Side-chain changes in a nanobody designed against Engulfment and cell motility protein 2-like

The target is Engulfment and cell motility protein 2-like, possibly a single domain of it: MPPPPPPPDIVKVAVEWPGANAQLLEFDQKRPLVSIIKEVCDGWSLPNPEYYTLRYADGAQLYITEQTRGDIKNGTILQLAVSPVGLG

The starting nanobody, numbered sequentially along its chain, is: QVQLVESGGGLVQAGDSLRLSCAASGRTSSLFAMAWFRQAPGKEREFVAAIRLSGGFTYYADSVRGRFTISKDNAKNTVNLRMNSLKSEDTAIYYCAATTDRSVLAIYDPNGYKYWGQGTQVTVSS

In silico complex, binder last:
């Protein structure tokens, strides 16, 4: 029997934004979150990526942090959201 | 236990617009997303657009982004595809599909869809 595969460092996720085409991207567990968020913002031509964060699209809508990012699985739907702390 | 009925196909000229509709009936409350796929002669069925039934978030293939718009009417369980700036390469049979699978990878994959309509022909002439 083959051994179980190691946990993936790269998973496919979608990121949603209201009124926009959802983006499918590779979520690399080794990339800083700010870099991933910048990539998402660039795909929608949104300036100031520091004003945004990611959250789950499910009913709980939990925010993704550097501490929780490891729980993201292949096929997860995320949403881009305006950061609750940084909103001016 | 879910039936899908497409309408709106036809013959049009390049640059024209066309609107497809898909009516869902039966046990629709468990549906996660509805989508349009298309299949041209000699090609595999390919993803066109999808809409999540909760929240209305939309997903488009790159080849149709900016030209096609998927929308839903929750009161009638109807999903529409408005197709603008049609090209000859858009010629295909267009299929409505529905899934209960919550993974985004299923959204793009024909094998992720449990329910299918019969298809409606769209032909774009130059």
């Amino acid at each position: 029997m083959p051994p179980p595969p190691p946990p993936p460092d790269i998973v496919k996720v979608a990121v949603e934004w209201p009124g926009a085409n959802a983006q499918l991207l590779e979520f690399d567990q080794k990339r800083p979150l700010v870099s991933i968020i910048k990539e998402v913002c660039d795909g929608w031509s949104l300036p100031n990526p520091e004003y945004y964060t990611l959250r789950y699209a499910d009913g709980a809508q939990l925010y993704i942090t550097e501490q929780t990012r490891g729980d993201i699985k292949n096929g997860t739907i995320l949403q881009l959201a305006v950061s609750p702390v940084g909103l001016g | 236990q879910v039936q899908l009925v497409e309408s709106g196909g036809g013959l049009v000229q390049a640059g024209d617009s066309l609107r497809l509709s898909c009516a869902a009936s039966g046990r629709t409350s468990s549906l996660f997303a509805m989508a349009w796929f298309r299949q041209a002669p000699g090609k595999e069925r390919e993803f066109v657009a999808a809409i999540r039934l909760s929240g209305g978030f939309t997903y488009y293939a790159d080849s149709v982004r900016g030209r096609f718009t998927i929308s839903k009417d929750n009161a009638k369980n109807t999903v529409n595809l408005r197709m603008n700036s049609l090209k000859s390469e858009d010629t295909a049979i267009y299929y409505c599909a529905a899934t209960t699978d919550r993974s985004v990878l299923a959204i793009y994959d024909p094998n992720g869809y449990k329910y299918w309509g019969q298809g409606t022909q769209v032909t774009v002439s130059s």

All structures and outcomes here are computed predictions, and none has been tested experimentally.

The first candidate carries F32->Y in the binder's CDR1 and comes out behind the starting design in the prediction. Either ring rests against target I77, and the added hydroxyl finds no partner, so it may bring a polar group to the interface without compensation.

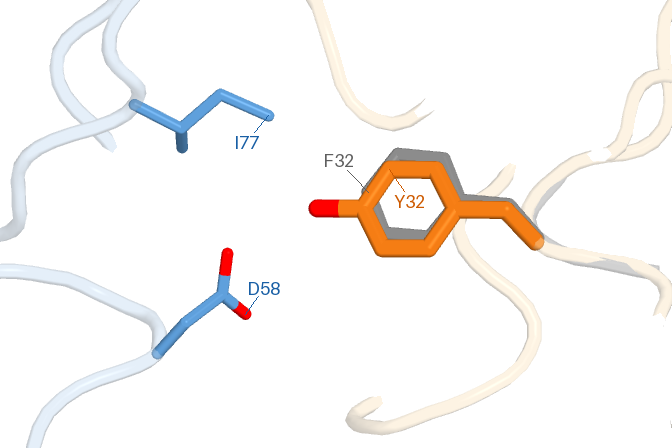
F32->Y beside target D58 and I77, with the old side chain in gray, the new one in orange and target residues in blue. These views use one predicted model apiece and draw its polar contacts as dashes; the text goes by what most predictions agree on, which may be fewer bonds.

V104->I in CDR3 also falls behind. The valine lies against target V13, A14, G75 and I77 and forms a backbone hydrogen bond with G75. Isoleucine keeps all of this except the V13 contact, which suggests that the larger side chain fits the site less well.

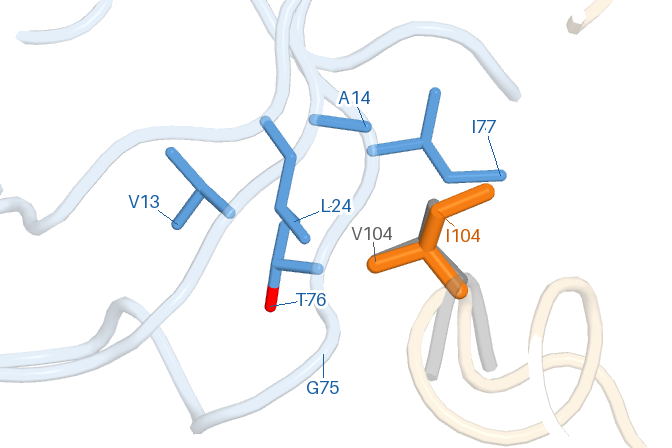
V104->I among target V13, A14, L24, G75 and I77.

Combining F32->N + F57->Q + S103->T puts the candidate far behind. In the starting design, binder F32 touches target I77, F57 in CDR2 covers target E16, W17, P18 and Q79, and S103 in CDR3 grazes target G75. The altered binder cannot be placed reliably. Losing two aromatic surfaces is a plausible cause, but the three changes cannot be separated.

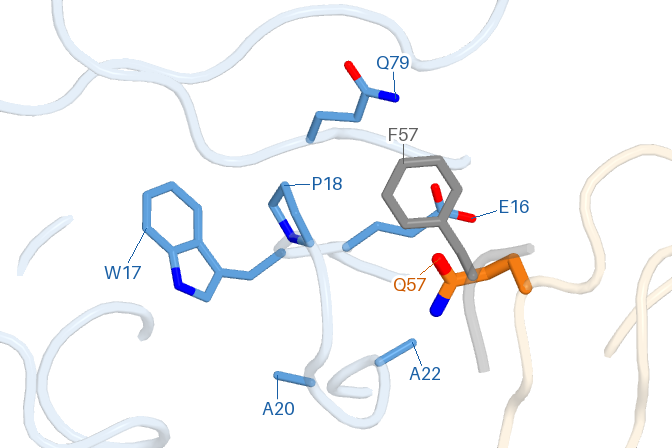
F57->Q with target E16, W17, P18 and Q79.

With V104->F, the design lands far behind. The valine's fit between target A14, G75 and I77 gives way to an uncertain binding arrangement. Together with the isoleucine result, this points to a hydrophobic site with little spare room.

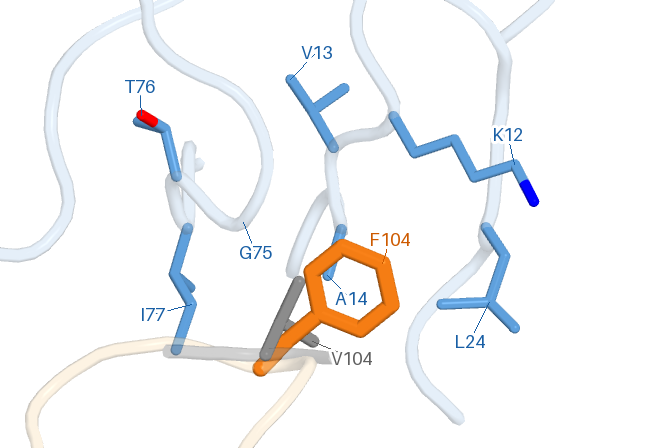
V104->F among target V13, A14, L24, G75 and I77.

R102->Y in CDR3 comes out behind. Both side chains only brush target G75 and I77, so their own contacts do not explain the result. Nearby, binder L105 loses its contact with target K12, possibly through a small shift of the loop.

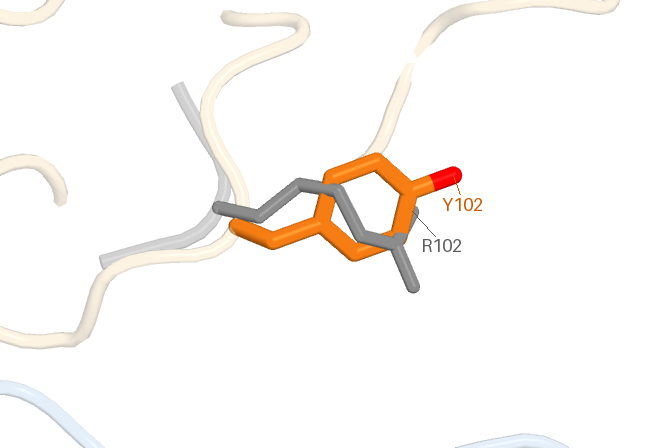
R102->Y, with no target residue close enough to be drawn.

Y59->K in CDR2 drops the candidate far behind. The tyrosine hydrogen-bonds to target E16 and lies against both E16 and A22, whereas lysine yields no dependable model of the complex. A positive charge could in principle pair with the glutamate, but it apparently cannot replace the ring and its hydroxyl.

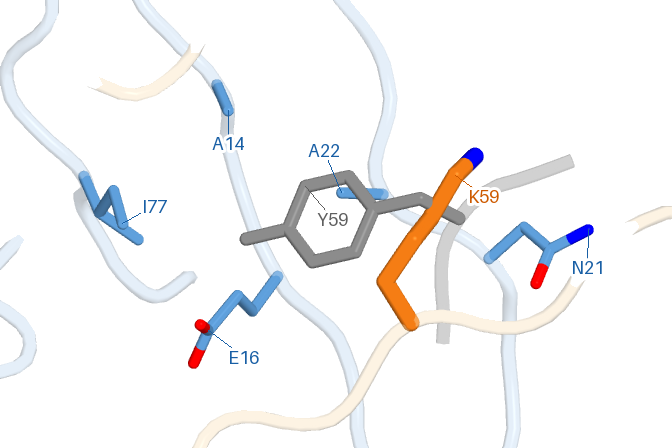
Y59->K near target A14, E16, N21 and A22.

The prediction puts L105->R in CDR3 far behind. Leucine contacts target K12 and G75, and with arginine the binder's position becomes uncertain. A likely reason is that a nonpolar side chain can lie along the lysine's hydrocarbon stem, while arginine brings like charges together.

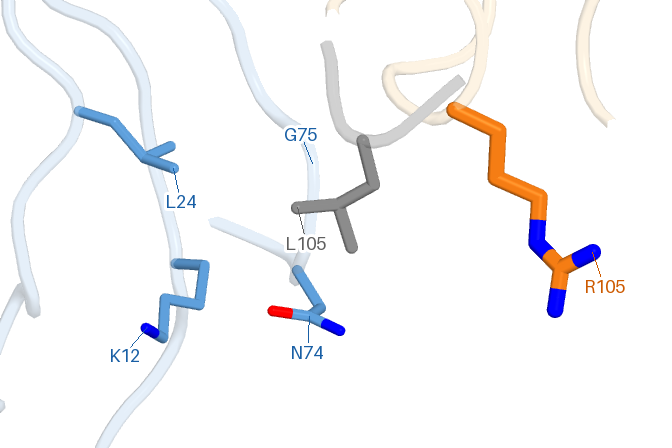
L105->R laid onto the earlier design's pose, with target K12, L24, N74 and G75.

R52->H in CDR2 finishes far behind. Arginine forms a salt bridge with target E16, and the histidine variant has no reliable placement. Being shorter and mostly neutral, histidine probably lacks both the reach and the charge for this pairing.

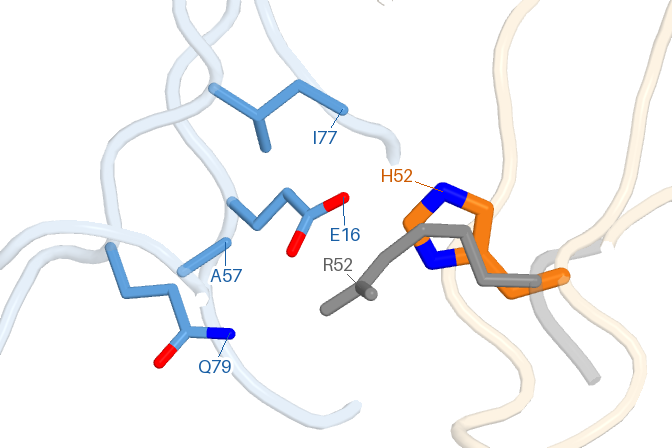
R52->H near target E16, A57, I77 and Q79.

Y59->R leaves the design far behind. The tyrosine's hydrogen bond to target E16 and its contact with A22 have no clear replacement, as the complex is no longer modelled with confidence. Arginine and lysine fare alike, suggesting that this position depends on tyrosine's shape and hydrogen bonding more than on opposite charge.

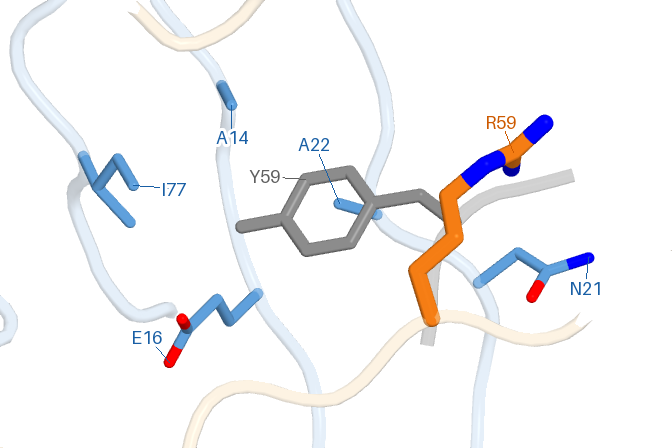
Y59->R near target A14, E16, N21 and A22.

The candidate with S103->V comes out far behind. Serine makes only marginal contact with target G75, yet valine leaves the whole binding arrangement in doubt. So light a contact does not explain the size of the effect, although a branched, nonpolar residue may disturb the CDR3 loop.

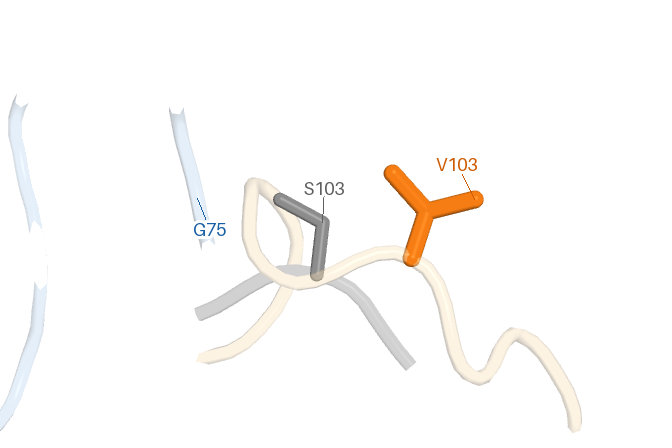
S103->V laid onto the earlier design's pose, beside target G75.

R52->Y also ends far behind. Tyrosine cannot reproduce the salt bridge to target E16, and no trustworthy placement emerges. As with histidine, the likely loss is a long, positively charged side chain facing an acidic one.

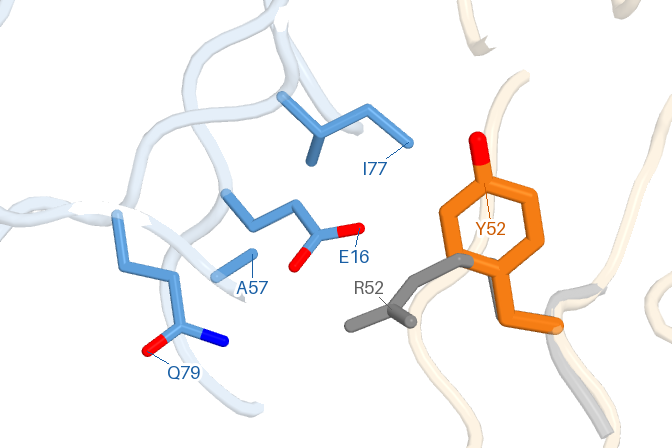
R52->Y laid onto the earlier design's pose, with target E16, A57, I77 and Q79.

S103->N comes out ahead of the starting design and is the first change carried forward. Where serine only skims target G75, asparagine settles against it and hydrogen-bonds to the backbone of target N74. Its amide seems to supply reach that serine lacks and polarity that valine lacks.

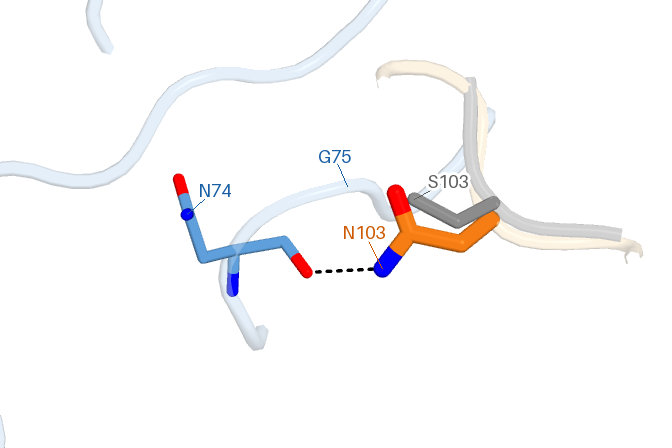
S103->N beside target N74 and G75.

Added to the design carrying N103, F32->Y falls behind and is not kept. The ring still touches target I77, the hydroxyl now hydrogen-bonds to target D58, and binder R52 gains a salt bridge to the same aspartate. These apparently favorable contacts do not account for the outcome.

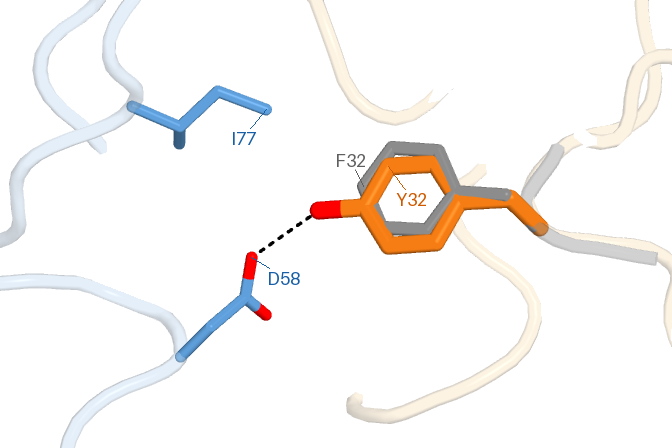
F32->Y beside target D58 and I77.

F57->Y + T58->L + Y108->I moves ahead, and all three changes join N103 in the best design so far. Binder Y57 keeps the ring's contacts with target E16, W17 and P18 and adds a hydrogen bond to Q79. Binder L58 retains the backbone hydrogen bond with target A22 and newly reaches G19. In CDR3, I108 touches target L24 as the tyrosine does before the change. The added contacts may both help, but this candidate cannot assign credit to any one change.

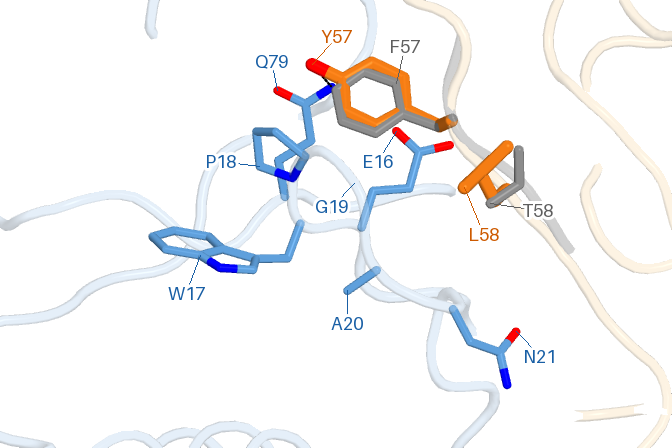
F57->Y + T58->L with target E16, W17, P18, G19 and Q79.

F32->L + Y57->W + V104->I comes out far behind the best design so far. Leucine gives up the contact with target I77 and finds no stable substitute. Tryptophan covers the same target residues as tyrosine but loses the hydrogen bond to Q79. Isoleucine keeps the valine's contacts and adds target L24, while binder R52 gains contact with target I77. The losses may outweigh these additions, and V104->I is already unfavorable alone in the starting design, but each change's share is unknown.

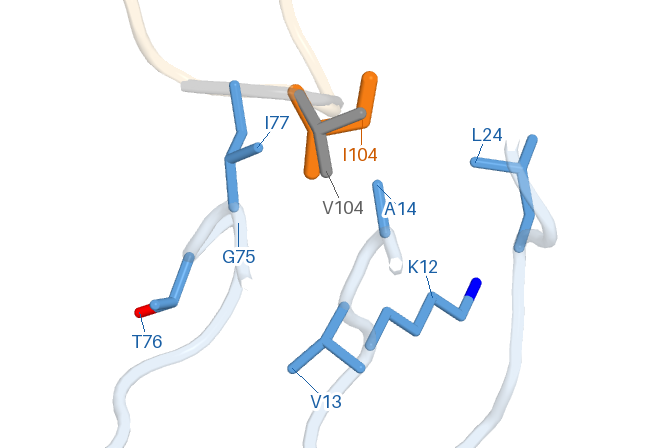
V104->I among target A14, L24, G75 and I77.

The reversal L58->T falls behind, so leucine stays. Threonine preserves the backbone hydrogen bond with target A22 but no longer reaches G19, and binder Y57 loses contact with target P18. This isolates a contribution from leucine, which may both cover the target loop and help to seat the neighboring ring.

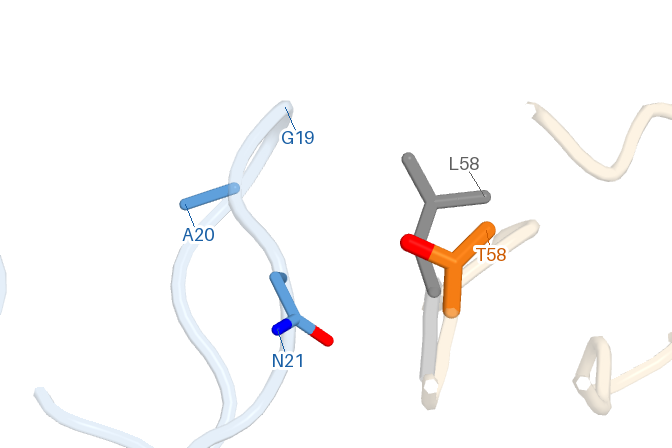
L58->T beside target G19, A20 and N21.

In the design carrying Y57, L58, N103 and I108, F32->Y comes out ahead and is kept. Tyrosine maintains the contact with target I77, rests against target D58 and hydrogen-bonds to it, and binder R52 gains a salt bridge to D58. Both polar links also appear in the preceding F32->Y candidate, which falls behind, so they alone do not explain the gain. The intervening changes may let the ring sit more closely against the aspartate.

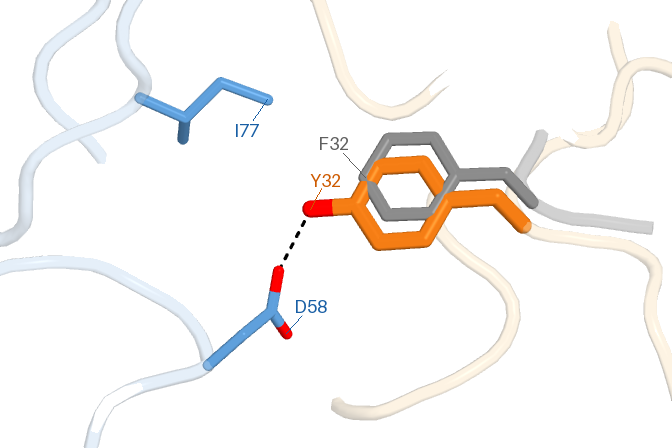
F32->Y beside target D58 and I77.

The best design overall carries F32->Y + F57->Y + T58->L + S103->N + Y108->I and comes out far ahead of the start, with a confidently predicted interface. Its sequence is: QVQLVESGGGLVQAGDSLRLSCAASGRTSSLYAMAWFRQAPGKEREFVAAIRLSGGYLYYADSVRGRFTISKDNAKNTVNLRMNSLKSEDTAIYYCAATTDRNVLAIIDPNGYKYWGQGTQVTVSS

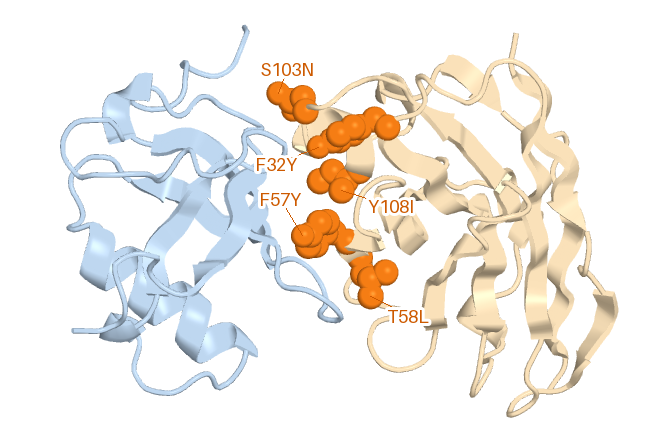
The whole final complex, with the target in pale blue, the binder in pale orange and the side chains that differ from the start as orange spheres.

The predictions favor a binder that meets the target's acidic E16 and D58 with specific partners. Arginine at binder position 52 bridges both, tyrosine at 59 hydrogen-bonds to E16, and arginine at 102 pairs with D58 in the final design. Tyrosine at 32 also engages D58, but it is favored only once the changes at 57, 58 and 108 are present. Along the target loop from W17 to A22, the preferred CDR2 has tyrosine at 57, which also bonds to target Q79, and leucine at 58. Binder framework residues Y60 and R65, which are never varied, contact target N21.

In CDR3, the predictions favor asparagine at 103 to reach the backbone of target N74, a compact valine at 104 against target A14, G75 and I77, and leucine at 105 beside target K12. Isoleucine at 108 covers target L24, though its separate value is untested. They weigh against larger side chains at 104, valine at 103, positive charge at 59 or 105, and aromatic replacements for the arginines at 52 and 102.